Researcher: The target is a helix-turn-helix domain-containing protein from Lactobacillaceae.

Target sequence: MKIQTLTKEEQRLISFLPAGAERPRSQSELAALLYGNASNENKRKVRKLVNQSILDGAPVGSLHRSYNAGYFLITNEDERLAALQTLRTQSSSLIKRADKLRRTALWTN

Starting minibinder sequence: GATYTIEINFVDDPDEPYFAITLDVDGQEVKFEIPMAWVPTREGMVDSVVAEANDSGLDLTDPETIQAAVDVLAEKYEEALAN

Predicted structure:
């Protein structure tokens, strides 16, 4: 993957990401590095930037777990599979919302 | 014993719906956010609450407090599904 097709902000994100999933960087660390502090607003910016970088073709993975959670650069197929599983799990939240909506009673007065 | 308060509000952001969480444990207050997408299961709720509280500076290890926070989050998640 060539990072030079990415925006300057995306390239900056990638420069702060570790290669491989062994020691991922957290939202707090990235928010402080990119935007100056670890406020919730800046953490939201990190999440949006990660999502956009993936859509733009950057090999960015994430781990959502109780320990050592965060973001990393995907360097092998096992890491790709782990990142894909994370995204698959996130997709299930949207499916759950759709299933609930399907069963919801129509609005009445 | 430990005193805790838990407040969780769903924010239906058009780009990324999330839960805004205020957790106070024995007078130490943290505020953090968990995207709805991250927590489709109770196990995911436990993982995210512990990880994001710790990332925000609260070393959250007490099982009773974790369970209470996850119970509130699970309730709010179900409410948000109807949104």
């Amino acid at each position: 993957m060539k990072i030079q097709t990415l925006t300057k902000e995306e390239q900056r994100l990638i420069s702060f990401l570790p290669a491989g999933a062994e020691r991922p960087r957290s939202q707090s660390e990235l928010a402080a590095l990119l935007y100056g502090n670890a406020s919730n607003e800046n953490k939201r910016k990190v999440r949006k930037l990660v999502n956009q970088s993936i859509l733009d073709g950057a090999p960015v993975g994430s781990l959502h777990r109780s320990y050592n959670a965060g973001y990393f650069l995907i360097t092998n197929e096992d890491e790709r599979l782990a990142a894909l599983q994370t995204l698959r799990t996130q997709s299930s939240s949207l499916i759950k919302r759709a299933d609930k909506l399907r069963r919801t009673a129509l609005w009445t007065n | 014993g430990a005193t805790y308060t838990i407040e969780i509000n769903f924010v239906d952001d058009p780009d990324e719906p999330y839960f805004a969480i205020t957790l106070d444990v024995d007078g130490q207050e943290v505020k953090f956010e968990i995207p709805m997408a991250w927590v489709p299961t109770r196990e995911g709720m436990v993982d995210s609450v512990v990880a994001e509280a710790n990332d925000s500076g609260l070393d959250l290890t007490d099982p009773e407090t974790i369970q209470a926070a996850v119970d509130v989050l699970a309730e709010k998640y179900e409410e948000a599904l109807a949104n």

All structures and binding changes here come from a structure prediction model and its scoring of the interface, not from laboratory measurements.

What does the binder mutation Glu33→Asp do in the first round?

Modeller: It makes the design less likely to bind than the start, by the model. Glu33, on the binder's third strand, lies against the target's Asn40 and Arg44 and forms salt bridges with Arg44 and Arg47. Aspartate keeps only the Asn40 contact. It has the same charge but is one carbon shorter, so reach appears to matter.

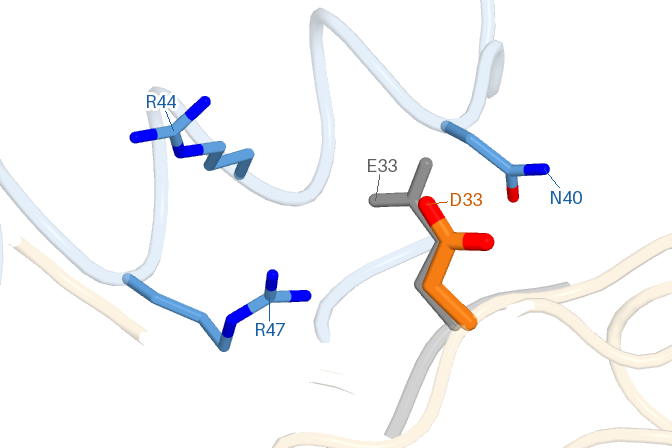
Glu33→Asp, with the old side chain in gray, the new one in orange, and target Asn40, Arg44 and Arg47 in blue. Each close-up shows one of several predicted models, with close polar atoms joined by dashes; the text goes by what most predictions agree on, which may be fewer bonds.

Researcher: What about Lys31→Glu together with Glu33→Asp?

Modeller: That pair is inferior to the start by the score. Binder position 31, on the same strand, hydrogen-bonds to target Asn40 through its backbone, and the bond survives the charge reversal. Asp33 again misses the target's arginines, and the added acid does not make up for it.

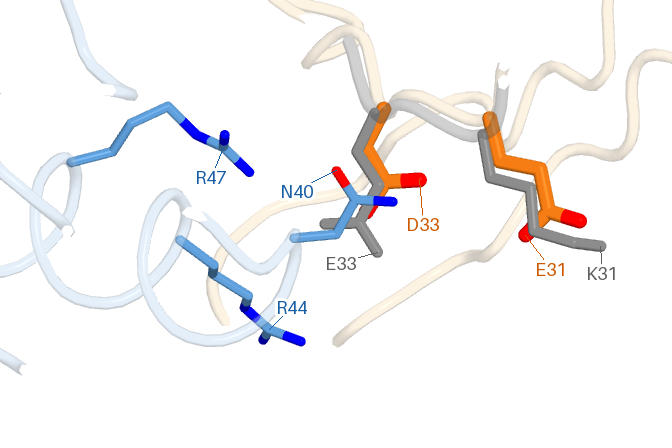
Lys31→Glu and Glu33→Asp beside target Asn40, Arg44 and Arg47.

Researcher: How do Tyr18→Asp and Tyr77→Asn fare?

Modeller: By the model, binding becomes far less likely. On the binder's second strand, Tyr18 rests against target Arg44 and hydrogen-bonds to it, whereas Asp18 forms salt bridges with Arg44 and Arg47. On the binder's second helix, Asn77 loses the tyrosine's hydrogen bond to target Ser93. Links to target Lys43, Lys96 and Arg97 also go, so new charge pairs need not mean a better interface.

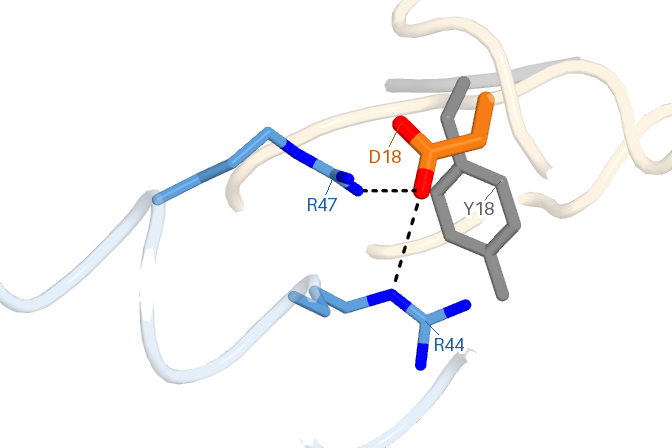
Tyr18→Asp with target Arg44 and Arg47.

Researcher: And Pro35→Glu with Tyr77→Phe?

Modeller: The design is far inferior by the score. Originally, Pro35 on the binder's third strand sits against target Arg47, and Tyr77 bonds to target Ser93. The variant cannot be placed reliably on the target, so its contacts are unknown.

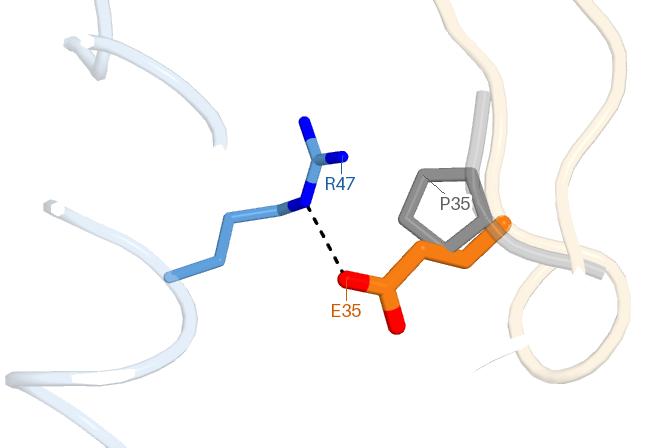
Pro35→Glu with target Arg47.

Researcher: What happens with Pro35→Thr and Ala37→Ser?

Modeller: The model rates this variant far less likely to bind. Pro35 and the loop residue Ala37 fit against target Arg47 and Gln90 respectively, but their polar replacements only graze them. Binder Asp12 and Tyr77 also lose their links to target Arg97 and Ser93. Proline's rigidity may help shape this stretch, though the two mutations are not separated.

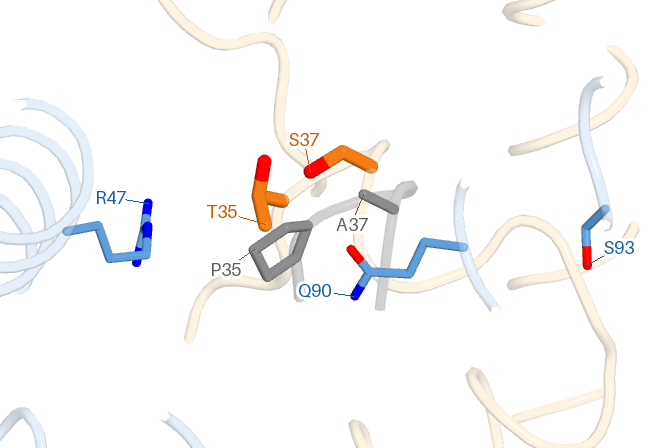
Pro35→Thr and Ala37→Ser near target Arg47, Gln90 and Ser93.

Researcher: What does Tyr77→Phe do alone?

Modeller: It scores about level with the start, which remains the running best. Removing the hydroxyl ends the hydrogen bond to target Ser93, and binder Met36 comes away from target Arg97. That bond therefore seems dispensable, which points to Pro35→Glu, or the combination, as the trouble in the earlier pair.

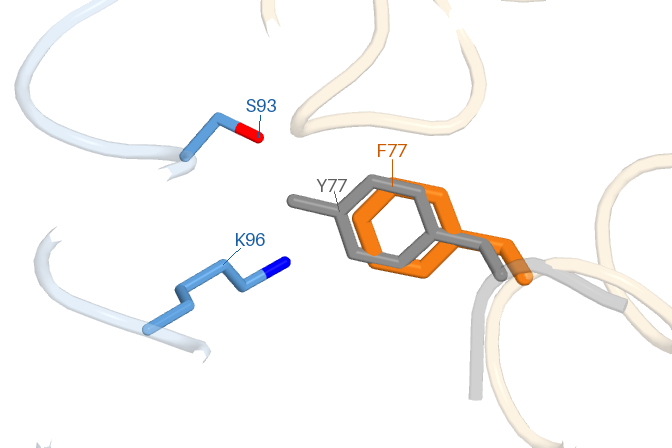
Tyr77→Phe beside target Ser93 and Lys96.

Researcher: How does the round with Pro17→Ala and Glu33→Arg go?

Modeller: Binding is far less likely, by the model. Pro17, in a binder loop, only brushes target Arg97, while Glu33 pairs with target Arg44 and Arg47. No dependable arrangement emerges for the variant. Repulsion between Arg33 and those arginines is plausible, but losing the proline may contribute.

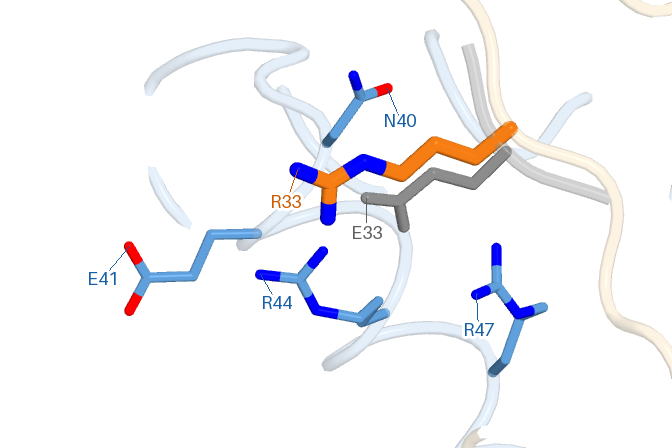
Glu33→Arg, with the variant overlaid on the earlier design's pose, near target Asn40, Glu41, Arg44 and Arg47.

Researcher: What about Val50→Ile with Pro63→Glu?

Modeller: This design is superior by the score and becomes the running best, so both mutations carry forward. On the binder's first helix, the larger Ile50 lies against target Ser66 just as valine does. Position 63, on its second helix, has no lasting target contact with either residue. The contacts do not explain the gain, and neither mutation can take the credit alone.

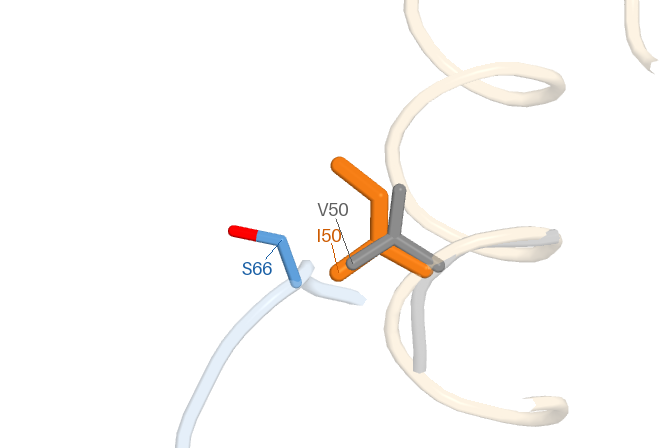
Val50→Ile beside target Ser66.

Researcher: On that background, what do Trp38→Phe and Ser56→Ala do?

Modeller: They leave the design far less likely to bind, by the model. In the binder's loop, Phe38 still meets target Arg47, His64 and Gln90, though with a smaller ring. Ala56, on the first helix, lacks the hydroxyl that bonds to target Lys43. Binder Glu52 switches from target Gln27 to Lys43, and binder Glu33 loses its salt bridge to Arg47. Either mutation could be unsettling this polar network.

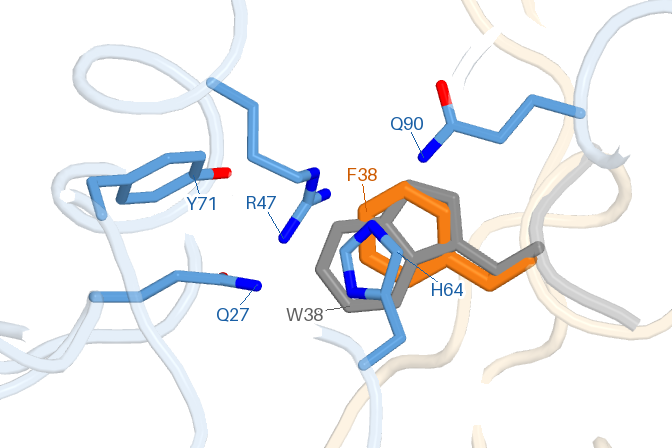
Trp38→Phe among target Gln27, Arg47, His64, Tyr71 and Gln90.

Researcher: And Glu33→Leu with Leu81→Ile?

Modeller: By the score, that is far inferior to the running best. Leucine cannot supply Glu33's salt bridges, and isoleucine changes the shape of a second-helix residue that lies along target Lys96, Arg97 and Lys100 in the starting design. The variant's placement is too uncertain to read contacts from, so the lost charge is only a likely contributor.

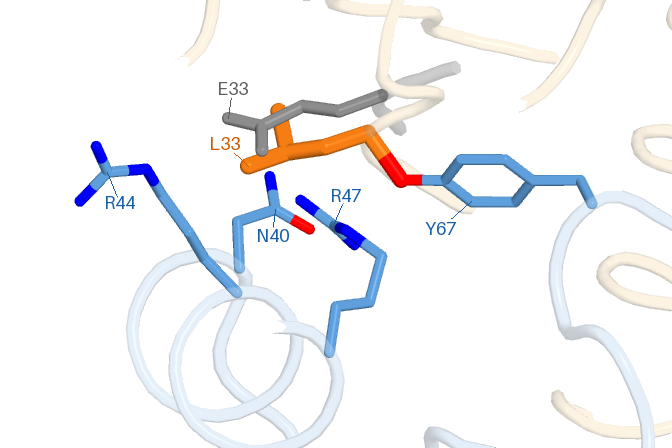
Glu33→Leu with target Asn40, Arg44, Arg47 and Tyr67.

Researcher: How does Asp55→Ser fare?

Modeller: The model finds it less likely to bind. Asp55, on the binder's first helix, hydrogen-bonds to target Ser26 and the backbone of Ser28, and forms a salt bridge with Lys43. Serine manages only a hydrogen bond to Ser28, and links to target Asn40, Arg44 and Lys48 drop away elsewhere. A carboxylate seems suited here because it can accept hydrogen bonds and pair with a charge at once.

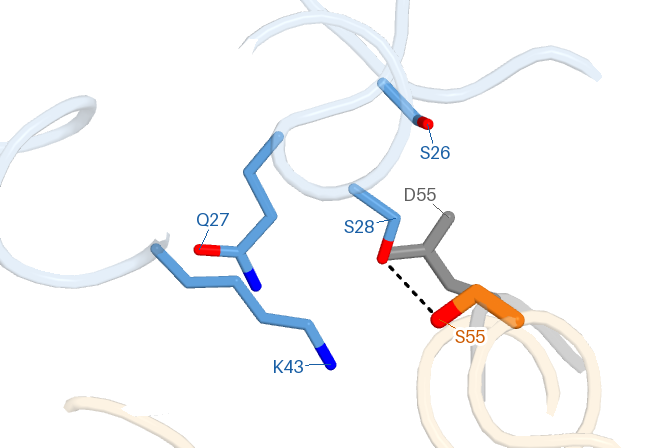
Asp55→Ser near target Ser26, Gln27, Ser28 and Lys43.

Researcher: What comes of Glu16→Asp and Tyr77→Leu?

Modeller: The result is far inferior by the score. Asp16, in a binder loop, retains the contact and salt bridge with target Arg47. Leu77 loses the bond to target Ser93, and the backbones of binder Met36 and Pro40 lose theirs to target Ser93 and Lys96. Since phenylalanine is tolerated at 77, an aromatic ring may support that loop, but leucine and asparagine each appear only alongside another mutation.

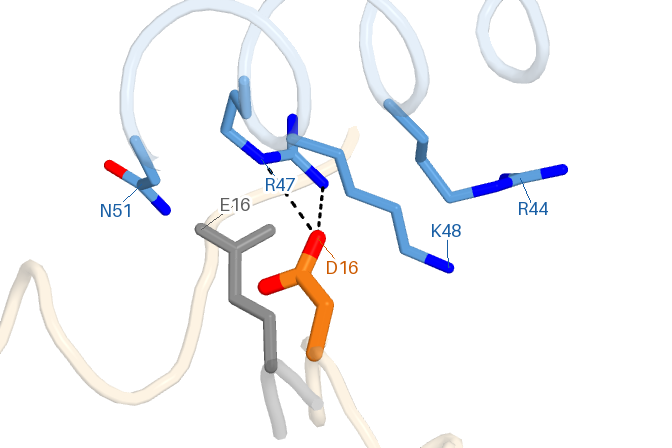
Glu16→Asp with target Arg44, Arg47, Lys48 and Asn51.

Researcher: What about Thr65→Val?

Modeller: Binding is about as likely as before, by the model, and the mutation is not kept. This position on the binder's second helix makes no persistent target contact with either of these similarly sized side chains.

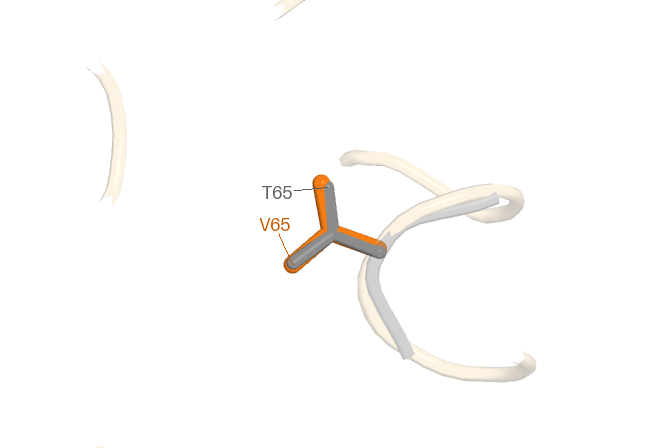
Thr65→Val, with no target residue close enough to be drawn.

Researcher: And Gly44→Asn?

Modeller: The design is more likely to bind, by the model, and Asn44 joins the running best. Glycine here, on the binder's first helix, has no regular target contact. Asparagine just brushes target Thr89, while binder Leu81 parts from target Lys100. Those changes hardly explain the gain. Replacing a flexible glycine may steady the helix, but that is an inference.

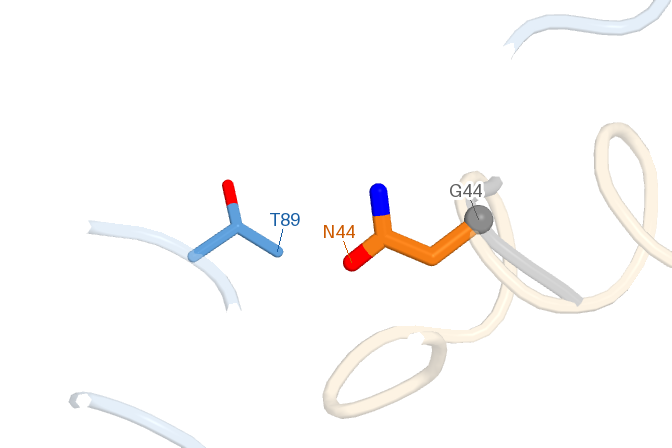
Gly44→Asn beside target Thr89.

Researcher: What does Leu81→Glu do?

Modeller: The score is essentially unchanged, so leucine stays. Leu81 rests against target Lys96 and Arg97, whereas glutamate forms a salt bridge with Lys96, and binder Met36 loses touch with Arg97. The new charge pair may roughly offset the lost packing.

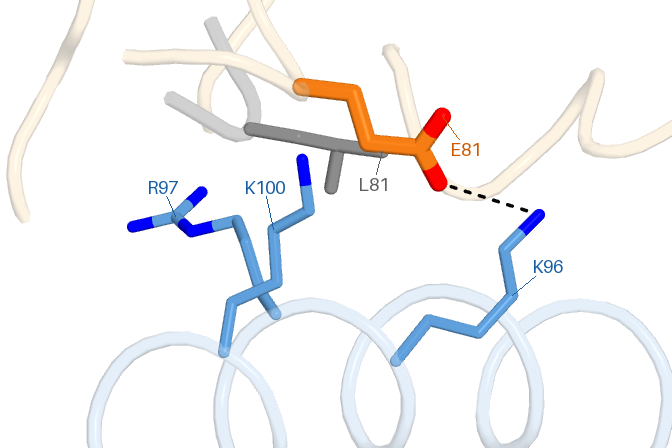
Leu81→Glu near target Lys96, Arg97 and Lys100.

Researcher: How do Glu33→Asp and Ala82→Leu fare together?

Modeller: They are inferior to the running best by the score. On the binder's second helix, Leu82 settles against target Lys100, which alanine scarcely reaches. Asp33, however, again gives up the salt bridges to target Arg44 and Arg47. Given its result alone, the shortened acid is the likely cause.

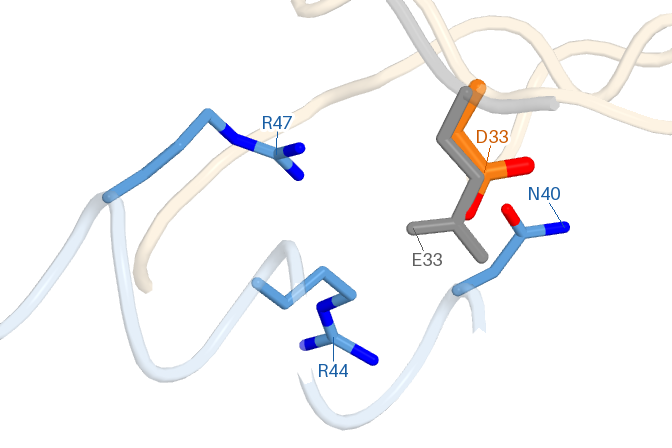
Glu33→Asp with target Asn40, Arg44 and Arg47.

Researcher: What happens with Glu33→Tyr?

Modeller: By the model, it is less likely to bind. Tyrosine still lies against target Asn40 and Arg44 but cannot form salt bridges. Binder Tyr18 also loses its hold on Arg44, although binder Asp13 gains a salt bridge there. Filling the space is apparently no substitute for a well-placed negative charge.

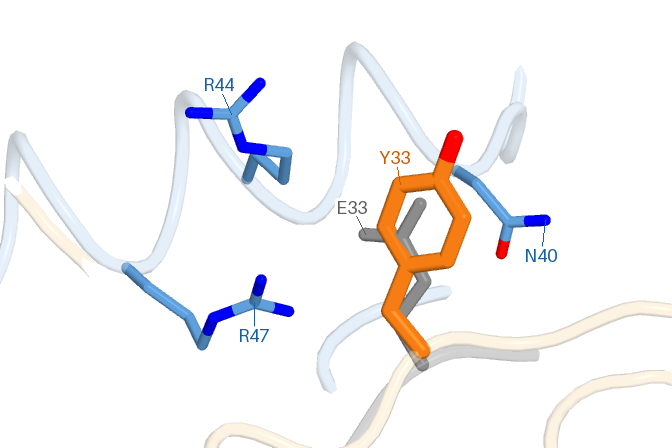
Glu33→Tyr beside target Asn40, Arg44 and Arg47.

Researcher: Which design is best overall?

Modeller: The one carrying Gly44→Asn, Val50→Ile and Pro63→Glu. It is far superior to the start by the score, and its interface is predicted with confidence.

Final sequence: GATYTIEINFVDDPDEPYFAITLDVDGQEVKFEIPMAWVPTRENMVDSVIAEANDSGLDLTDEETIQAAVDVLAEKYEEALAN

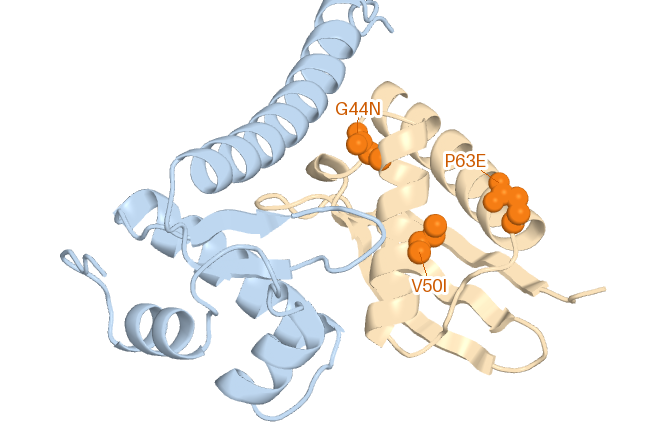
The whole final complex, with the target in pale blue, the binder in pale orange, and the side chains from Gly44→Asn, Val50→Ile and Pro63→Glu as orange spheres.

Researcher: What does this target want from a binder?

Modeller: The predictions favor acidic side chains placed to reach its basic surface. The clearest case is binder Glu33, facing target Arg44 and Arg47, where both length and charge seem necessary. Binder Asp55 is likewise preferred over serine against target Ser26, Ser28 and Lys43. Around them, binder Asp12, Asp15 and Glu16 pair with target Arg97, Lys48 and Arg47 respectively.

They also favor keeping the binder's close-fitting Pro35, Ala37 and Trp38, its hydrogen-bonding Tyr18 and Ser56, and an aromatic ring at 77, though that evidence comes mostly from paired mutations. The predicted gains come from Asn44 and from Ile50 with Glu63, which leave the main contacts in place. Binder position 65 tolerates valine, and 81 accepts either leucine or glutamate.

The changes to avoid, by the model, are shortening, neutralizing or reversing the acid at binder position 33, removing the one at 55, and putting polar residues into the snug stretch at 35 and 37. Adding negative charge elsewhere is not enough in itself, and the favored designs keep both the existing salt bridges and the packing around them.